# Charge and Grease on a Winged Helix Surface: A Two-Helix Binder Case Study

The target is a winged helix DNA-binding protein, a member of a fold family that commonly recognises DNA. The surface considered here poses a mixed chemical problem. Nonpolar side chains (Ile26, Pro27, Leu60, Leu64 and Ile69) offer places for a binder to bury grease, but they sit among charged ones: Asp32, Glu62 and Glu63 are acidic, while Lys36, Lys58 and Lys65 are basic. A binder must cover the first group without leaving the second poorly matched.

Target: MTLNWGLVGYVKRSKNRQQVLRILSIPLSPSDIAKKLKISLTHASKIIRELNAKGLVKCLNEELKVGRIYQKNKVADEILDYLSKTDK

The starting binder is a small protein of two helices joined by a short loop. In its modelled complex, helix 1 runs past the target's Glu63 and Leu60 towards Pro27, and helix 2 covers Pro27, Ile69 and Leu64.

Starting binder: SSPKAKQLEARIKSIKKQIKLIKAKIKELEAQPPSEENEAHKRQLEKILKRLKKLLKKVKKKKAKAS

Predicted starting complex, target first:
Amino acid sequence: MTLNWGLVGYVKRSKNRQQVLRILSIPLSPSDIAKKLKISLTHASKIIRELNAKGLVKCLNEELKVGRIYQKNKVADEILDYLSKTDK
Amino acid sequence: SSPKAKQLEARIKSIKKQIKLIKAKIKELEAQPPSEENEAHKRQLEKILKRLKKLLKKVKKKKAKAS
């Protein structure tokens, strides 16, 4: 089990990335994320796109062009767990 | 088979994988105690599942015509 330290730093540098990953323990749309975090839909969509490109979240219904939902993967779980232990 | 038919077959496989993932998530929610939040989430997933099944039928018909 080996953490990607580049990804750890990527997540550590942004509270918004951490917050989005925490709530993606269940599958959510960018609209749901925007509502829960009280940020714009545009901002939530950008964060999700970046996290997806980094391999930290997965779209569960990629073949549909609307109503896409995302969930964090096990790598993201490991990064958040590590950060919770070291950010005190 | 034609290049179009191969592309459509890859989409069919992708859609089937997504259907399997959504079904698994619905089953996880059904195993949890009932709540308004869980039922609303289950209804959202069921709507997505219906859309994926409809898309699957459409893509299968397109592949059959491209063969």
């Amino acid at each position: 089990m080996t953490l990607n330290w580049g990804l750890v730093g990527y997540v550590k540098r942004s509270k918004n990335r951490q917050q989005v990953l925490r709530i993606l323990s269940i599958p959510l749309s960018p609209s749901d994320i925007a509502k829960k975090l009280k940020i714009s839909l545009t901002h939530a969509s950008k964060i999700i796109r970046e996290l997806n490109a980094k391999g930290l979240v997965k779209c569960l219904n990629e073949e549909l062009k609307v109503g896409r939902i995302y969930q964090k993967n096990k790598v993201a779980d490991e990064i958040l767990d590590y950060l919770s232990k070291t950010d005190k | 088979s034609s290049p179009k038919a191969k592309q459509l077959e890859a989409r069919i496989k992708s859609i089937k994988k997504q259907i399997k993932l959504i079904k698994a998530k619905i089953k996880e929610l059904e195993a949890q105690p009932p709540s308004e939040e869980n039922e609303a989430h289950k209804r959202q997933l069921e709507k997505i599942l219906k859309r994926l099944k409809k898309l699957l039928k459409k893509v299968k018909k397109k592949k059959a015509k491209a063969s």

Every structure and every outcome described here was computed by a model; none was measured. In each trial, substitutions were made in the parent, meaning the best design so far.

## Trial 1: Lys17 to Arg, Lys25 to Arg, Ile48 to Glu

This trial combined Lys17 to Arg and Lys25 to Arg on helix 1 with Ile48 to Glu on helix 2. Predicted affinity was far lower, and the parent was kept. The model found no reliable placement for the variant, so only the old contacts can be discussed. The binder's Ile48 had rested against the target's Asn61 and Ile69, and Lys25 had touched Pro27 and Leu60 while hydrogen bonding to Gln71. Lys17 had no steady contact. A likely contributor is the glutamate, which would set a charge against nonpolar Ile69.

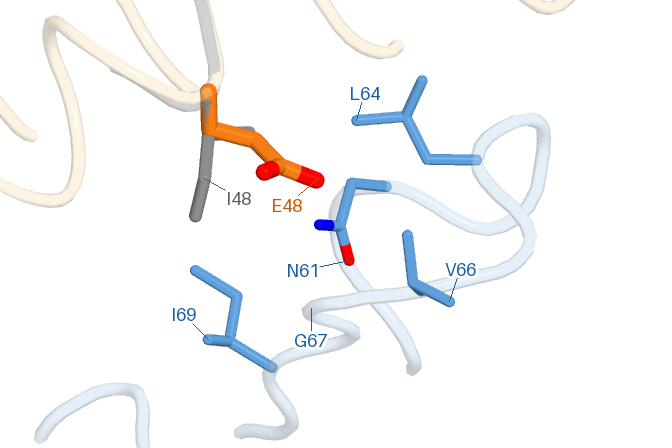
Ile48 to Glu, with the original side chain in gray, the new one in orange and the target's Asn61, Leu64, Val66, Gly67 and Ile69 in blue; the variant is laid onto the earlier design's pose. The close-ups each come from a single predicted structure, whose polar contacts are dashed; some don't hold up in repeat predictions, and the text doesn't count them.

## Trial 2: Ile22 to Pro, Glu37 to Arg, Gln44 to Arg

Here Ile22 to Pro, in helix 1, was joined by Glu37 to Arg and Gln44 to Arg in helix 2. The modelled interface deteriorated badly, leaving the parent unchanged. Ile22 had covered the target's Leu60; Glu37 had only brushed Lys36, and Gln44 had made slight contact with Asp32 and Ile69. No dependable complex was predicted for the variant. Proline disrupts helices, which probably weighed heavily, but the trial cannot show what either arginine did alone.

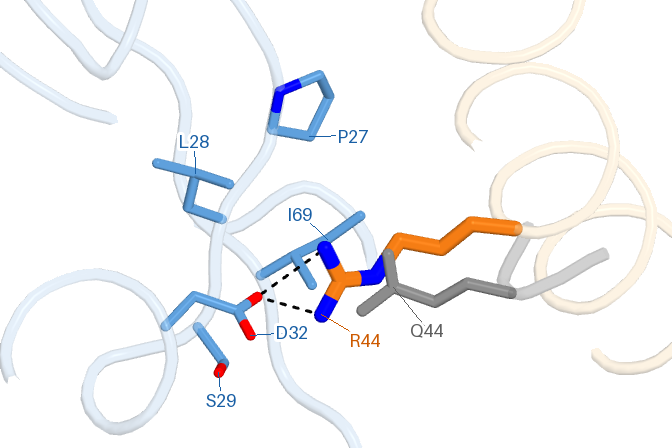
Gln44 to Arg, shown with the target's Pro27, Leu28, Ser29, Asp32 and Ile69.

## Trial 3: Gln18 to Glu, Lys25 to Ala, His41 to Leu

The substitutions were Gln18 to Glu and Lys25 to Ala on helix 1, and His41 to Leu on helix 2. Together they are expected to help, and the variant became the new parent. Glu18 kept its predecessor's contacts with Leu60, Asn61, Glu62 and Glu63, including hydrogen bonds to the backbone of both glutamates, although its charge now lay near that of Glu63. Ala25 kept Pro27 but gave up Leu60 and Gln71. Leu41 exchanged Pro27 for Ile26. Elsewhere, the binder's Leu21 gained Lys58 and Leu45 gained Pro27. Greater nonpolar contact may explain the gain, but the three effects cannot be separated.

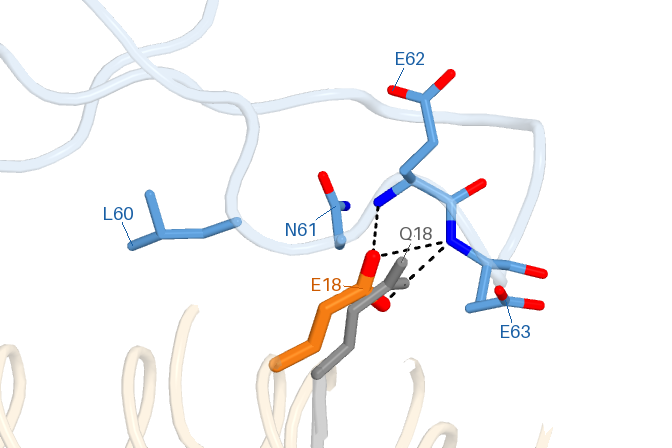
Gln18 to Glu, shown with the target's Leu60, Asn61, Glu62 and Glu63.

## Trial 4: Arg11 to Gln, Ala25 to Leu, Leu29 to Glu

Three helix 1 positions changed: Arg11 to Gln, Ala25 to Leu and Leu29 to Glu. This combination is expected to hurt severely, so the parent stood. Arg11 had formed a salt bridge with the target's Glu63, Ala25 had lain against Pro27, and Leu29 had made only passing contact with Ile26. The variant's own pose was too uncertain to read. Glutamine is neutral and cannot replace the salt bridge, a plausible part of the loss.

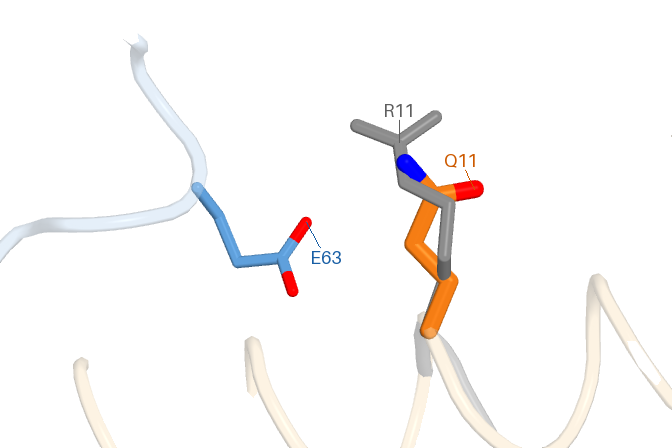
Arg11 to Gln, shown with the target's Glu63; the variant is laid onto the earlier design's pose.

## Trial 5: Arg11 to Asn, Ile48 to Lys, Leu52 to Glu

Arg11 to Asn on helix 1 accompanied Ile48 to Lys and Leu52 to Glu on helix 2. Predicted affinity fell by a large margin, and the parent was retained. Before the change, Arg11 paired with the target's Glu63, Ile48 covered Asn61 and Ile69, and Leu52 covered Leu64. Again the model could not settle on a complex. The set removed one useful charge and put two new ones where nonpolar contacts had been, which fits the result without ranking the three.

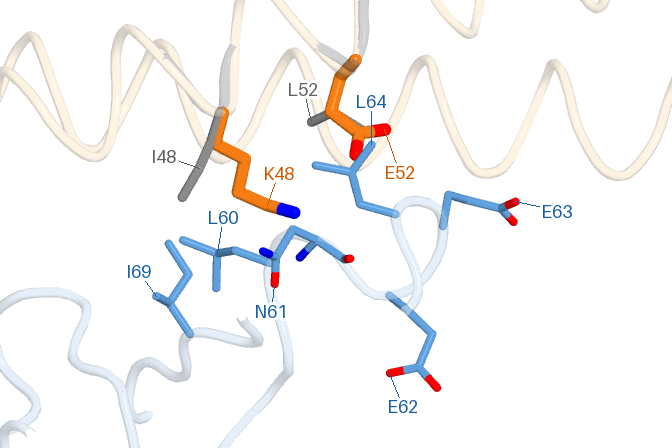
Ile48 to Lys and Leu52 to Glu, shown with the target's Leu60, Asn61, Glu62, Glu63, Leu64 and Ile69; the variant is laid onto the earlier design's pose.

## Trial 6: Ser14 to Arg, Gln44 to Arg

One arginine was placed on each helix: Ser14 to Arg on helix 1 and Gln44 to Arg on helix 2. The modelled interface improved, and the pair was carried forward. Ser14 had hydrogen bonded to the target's Glu63; Arg14 formed a salt bridge with it instead. Gln44 had hardly met Asp32, whereas Arg44 formed a salt bridge there. The neighbouring Arg11 also gained a hydrogen bond to the backbone of Glu63. Matching positive side chains to two acidic target residues is the probable reason, though the share of each is unknown.

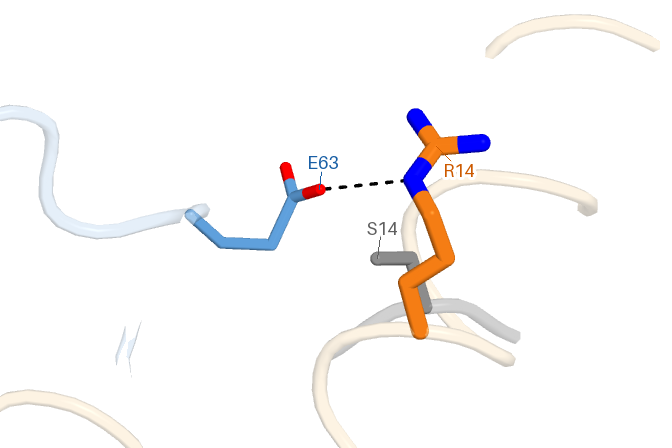
Ser14 to Arg, shown with the target's Glu63.

## Trial 7: Leu29 to Ile, Gln32 to Met, Leu41 to His

This set comprised Leu29 to Ile near the end of helix 1, Gln32 to Met in the loop, and Leu41 to His on helix 2, restoring the starting residue there. The changes are expected to enhance affinity, and all three entered the parent. Ile29 touched the target's Ile26 as lightly as Leu29 had, and His41 still lay against Ile26. The clearest new contact came from Met32, which covered Ile26 where Gln32 had merely grazed it. A nonpolar side chain suits that neighbour, so Met32 may have contributed.

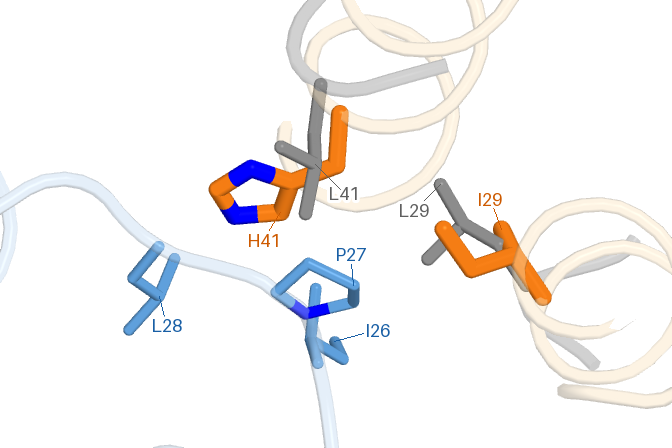
Leu41 to His and Leu29 to Ile, shown with the target's Ile26, Pro27 and Leu28.

## Trial 8: Arg14 to Ser, Glu18 to Gln, Ala31 to Lys

All three substitutions lay on helix 1: Arg14 to Ser, Glu18 to Gln and Ala31 to Lys. Predicted affinity was lower, and the parent remained in place. Ser14 kept a hydrogen bond to the target's Glu63 but lost the salt bridge. Gln18 held every contact of Glu18 and removed the nearby like charge, yet no overall benefit appeared. Position 31 touched nothing steadily before or after. Arg11 lost its hydrogen bond to the Glu63 backbone, and Glu28 lost one to Gln71. Weaker charge pairing at Glu63 is a reasonable inference.

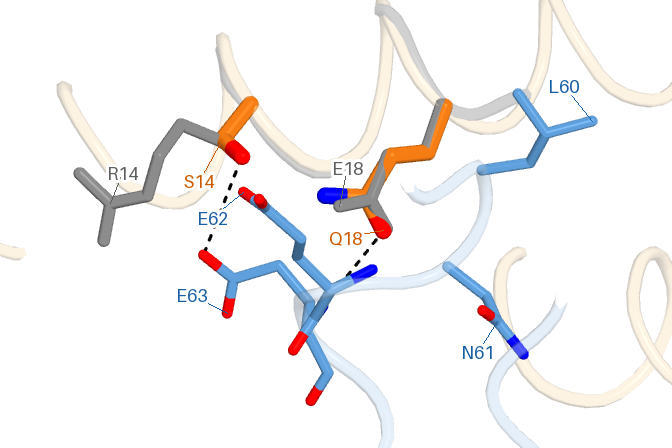
Glu18 to Gln and Arg14 to Ser, shown with the target's Leu60, Asn61, Glu62 and Glu63.

## Trial 9: Arg11 to Ile, Ile22 to Val, Ile48 to Leu

Arg11 to Ile and Ile22 to Val changed helix 1, while Ile48 to Leu changed helix 2. The combination is expected to reduce affinity greatly; the parent did not change. Arg11 had held the target's Glu63 through a salt bridge and a backbone hydrogen bond. Ile22 had covered Leu60, and Ile48 had covered Ile69. With no trustworthy pose for the variant, its new contacts are unknown. Isoleucine cannot pair with Glu63's charge, which may account for part of the drop.

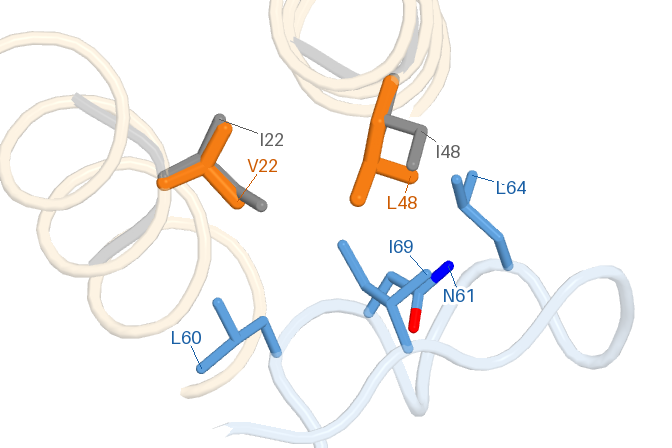
Ile48 to Leu and Ile22 to Val, shown with the target's Leu60, Asn61, Leu64 and Ile69; the variant is laid onto the earlier design's pose.

## Trial 10: Glu18 to Gln, Arg44 to Gln

Two charged residues were made neutral: Glu18 to Gln on helix 1 and Arg44 to Gln on helix 2. The modelled interface deteriorated, and neither substitution was kept. Gln18 preserved the listed contacts of Glu18. Gln44 hydrogen bonded to the target's Asp32, but the salt bridge and the hydrogen bond to Pro27's backbone were gone. Arg11 again lost its backbone bond to Glu63, while Ile48 gained Asn61. Loss of charge pairing at Asp32 is the simplest partial explanation.

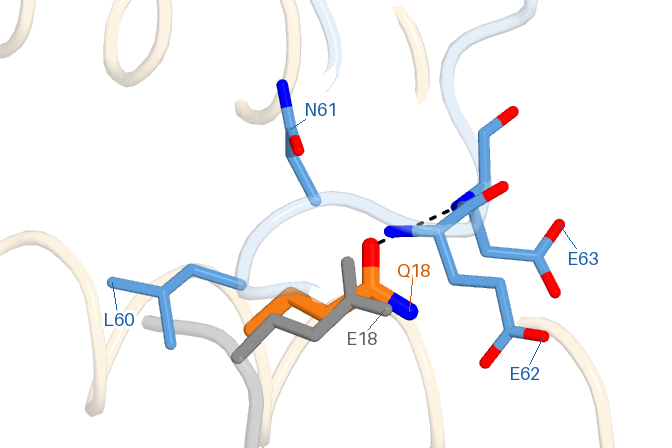
Glu18 to Gln, shown with the target's Leu60, Asn61, Glu62 and Glu63.

## Trial 11: Glu18 to Asp, Ile22 to Phe, Asn38 to Thr

Glu18 to Asp and Ile22 to Phe altered helix 1, with Asn38 to Thr on helix 2. Predicted affinity was much lower, so the parent carried on. Asp18 kept its backbone hydrogen bonds to the target's Glu62 and Glu63 but no longer lay against their side chains. Phe22 reached Asn61 and Ile69 as well as Leu60. Thr38 lost a faint contact with Ile26. Meanwhile Leu21 lost Lys58, Ala25 lost Pro27 and Arg11 lost its backbone bond. The larger phenylalanine may have displaced its neighbours, making its added contacts a poor trade.

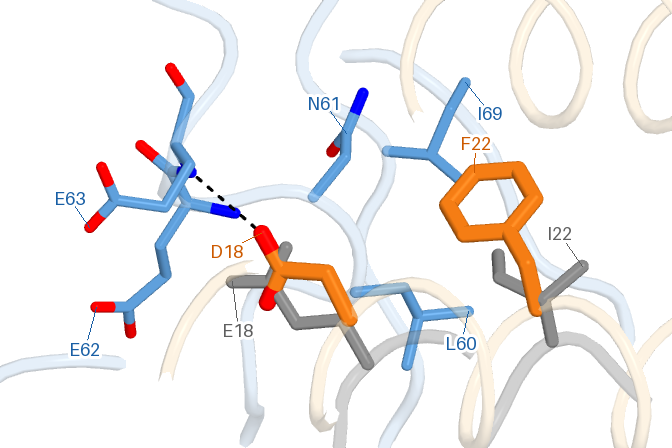
Glu18 to Asp and Ile22 to Phe, shown with the target's Leu60, Asn61, Glu62, Glu63 and Ile69.

## Trial 12: Ala25 to Lys, Arg44 to Tyr, Leu45 to Met

Ala25 to Lys restored the starting residue on helix 1, alongside Arg44 to Tyr and Leu45 to Met on helix 2. The set is expected to hurt badly, and the parent was preserved. Lys25 regained the target's Leu60 and Gln71 while keeping Pro27. Tyr44 moved to Ile69, abandoning Asp32 and Pro27's backbone. Met45 held Pro27 and added Ile69. Losses at Arg11, Glu18 and Leu21 accompanied these gains. The missing positive charge beside Asp32 probably mattered, although the contacts do not fully explain so large a fall.

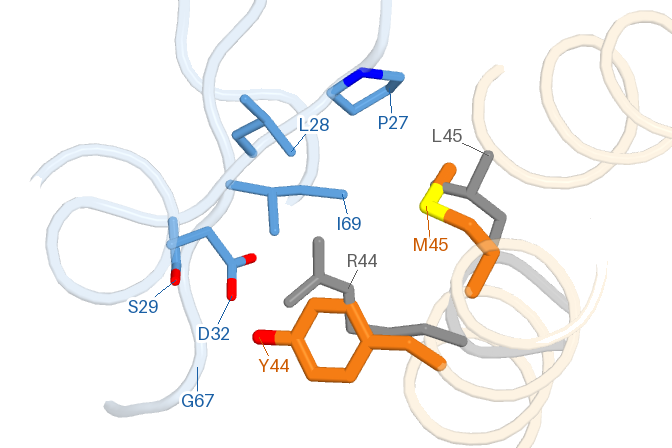
Arg44 to Tyr and Leu45 to Met, shown with the target's Pro27, Leu28, Ser29, Asp32, Gly67 and Ile69.

## Trial 13: Glu18 to Asp, Leu21 to Phe, Arg44 to Ser

Helix 1 received Glu18 to Asp and Leu21 to Phe; helix 2 received Arg44 to Ser. A severe loss of affinity is predicted, and the parent was left as it was. Asp18 kept most of its predecessor's contacts, and Phe21 still covered the target's Lys58 and Leu60. Ser44, by contrast, made no steady contact. Arg11 lost its backbone bond and Leu45 lost Pro27, while His41 gained a hydrogen bond to Pro27's backbone. Serine, short and uncharged, could not replace the salt bridge to Asp32, a likely factor.

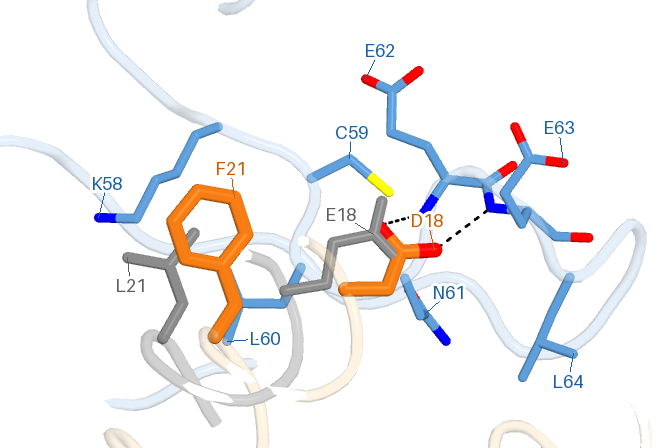
Glu18 to Asp and Leu21 to Phe, shown with the target's Lys58, Cys59, Leu60, Asn61, Glu62, Glu63 and Leu64.

## Trial 14: Arg44 to Lys, Ile48 to Val, Leu52 to Ile

Three conservative substitutions fell on helix 2: Arg44 to Lys, Ile48 to Val and Leu52 to Ile. Predicted affinity was lower, and the parent survived. Lys44 kept the salt bridge with the target's Asp32 but lost the hydrogen bond to Pro27's backbone. Val48 covered Asn61 and Ile69, and Ile52 stayed on Leu64. His41 gained Leu28, and Leu55 gained Leu64. The lost hydrogen bond may count, but the contacts otherwise give little reason for the decline.

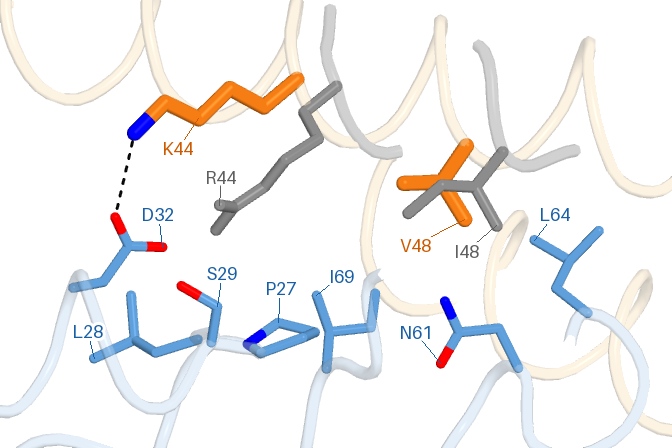
Arg44 to Lys and Ile48 to Val, shown with the target's Pro27, Leu28, Ser29, Asp32, Asn61, Leu64 and Ile69.

## Trial 15: Ala25 to Met, Arg44 to His, Ile48 to Ala

Ala25 to Met on helix 1 was tested with Arg44 to His and Ile48 to Ala on helix 2. The modelled interface deteriorated sharply, and the parent was not replaced. Ala25 had rested on the target's Pro27, Arg44 had engaged Asp32 and Pro27's backbone, and Ile48 had covered Ile69. The variant's arrangement could not be predicted with confidence. Alanine offers less nonpolar surface than isoleucine, one possible cause among three.

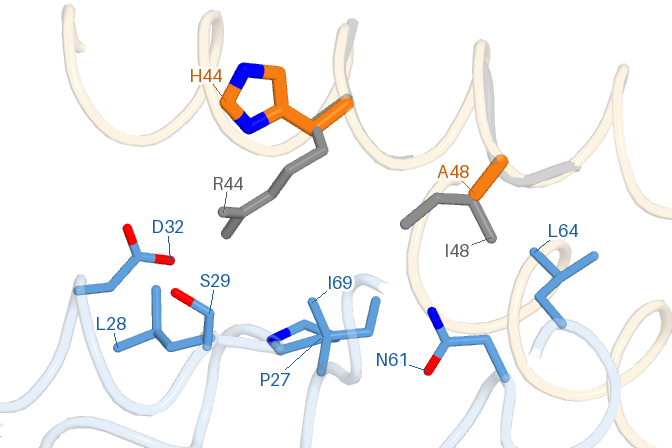
Arg44 to His and Ile48 to Ala, shown with the target's Pro27, Leu28, Ser29, Asp32, Asn61, Leu64 and Ile69; the variant is laid onto the earlier design's pose.

## Trial 16: Arg14 to Ser, Ile29 to Val

Only helix 1 changed, through Arg14 to Ser and Ile29 to Val. The pair is expected to hurt, so the parent kept both original residues. Ser14 retained contact and a hydrogen bond with the target's Glu63 but not the salt bridge, and Arg11 lost its hydrogen bond to that residue's backbone. Val29 made the same faint contact with Ile26 as Ile29. The visible losses therefore centre on Glu63, pointing towards Arg14 without proving its role.

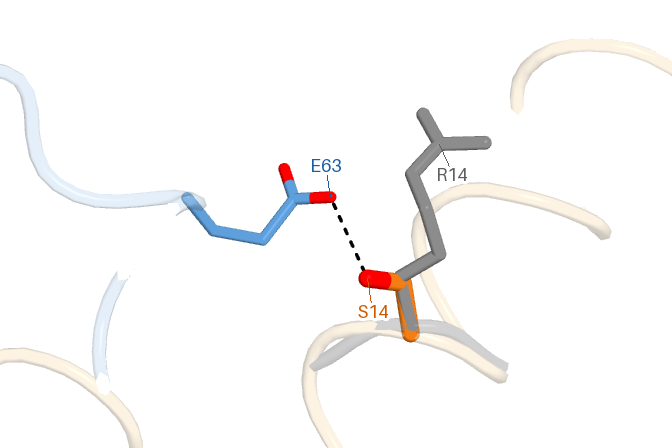
Arg14 to Ser, shown with the target's Glu63.

## Trial 17: Arg11 to Lys, Leu21 to Ala, Ala25 to Met

Helix 1 took Arg11 to Lys, Leu21 to Ala and Ala25 to Met. Predicted affinity dropped steeply, and the parent was again retained. Lys11 kept the salt bridge with the target's Glu63 but not the backbone hydrogen bond. Ala21 lost both Lys58 and Leu60, while Met25 added Leu60 to Pro27. Contacts from Glu28 to Gln71, Met32 to Ile26 and Leu45 to Pro27 also vanished. Alanine's small side chain probably left a gap in the nonpolar contact.

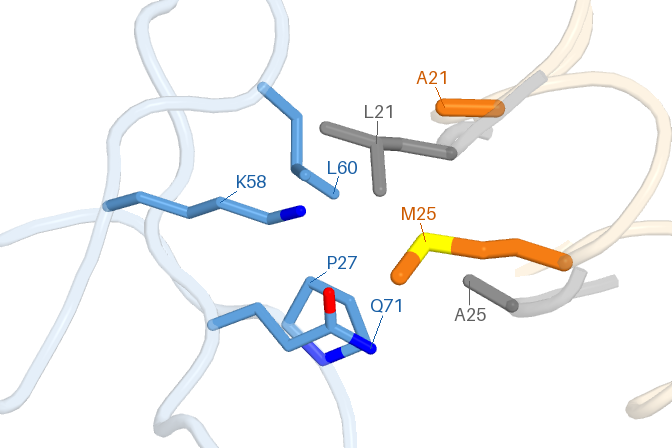
Ala25 to Met and Leu21 to Ala, shown with the target's Pro27, Lys58, Leu60 and Gln71.

## The resulting design

The best design overall was the parent established in Trial 7. Its predicted affinity is far higher than that of the starting binder, and its modelled interface is confident. It differs from the start by Ser14 to Arg, Gln18 to Glu, Lys25 to Ala, Leu29 to Ile, Gln32 to Met and Gln44 to Arg.

Final binder: SSPKAKQLEARIKRIKKEIKLIKAAIKEIEAMPPSEENEAHKRRLEKILKRLKKLLKKVKKKKAKAS

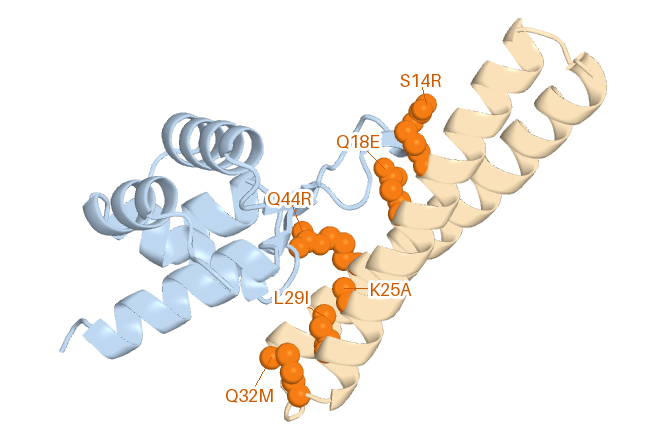
The whole final complex, with the target in pale blue, the binder in pale orange and the side chains that differ from the start as orange spheres.

## What this target wants from a binder

The predictions favor positive charge opposite the target's acidic residues. Binder positions 11 and 14 face Glu63, and position 44 faces Asp32; arginine is the best-supported choice at all three. Lysine kept the salt bridge at 11 and at 44, but both variants containing it fared worse, alongside other changes.

Between these charges, the predictions favor nonpolar side chains of fitting size. Leu21 and Ile22 serve Leu60, Ile48 serves Ile69, and Leu52 serves Leu64. Every set that altered one of these positions lost ground, including sets with conservative swaps, though none was tested alone. Charges at 48 or 52 and proline at 22 look especially risky. Near Ile26, Met32 is favored, while position 41 accepted either leucine or histidine in improved designs.

Two positions call for caution. Ala25, small and close to Pro27, belonged to an improved set, and larger replacements there came only in losing ones, even when they added contacts. Glu18 is favored over glutamine or aspartate in the combinations tried, despite lying near Glu63; its contacts do not explain why.

The broader lesson is to avoid judging a substitution by the contacts it adds. Several variants gained some and still fared worse, often while losing a charge pair or a neighbour's contact elsewhere.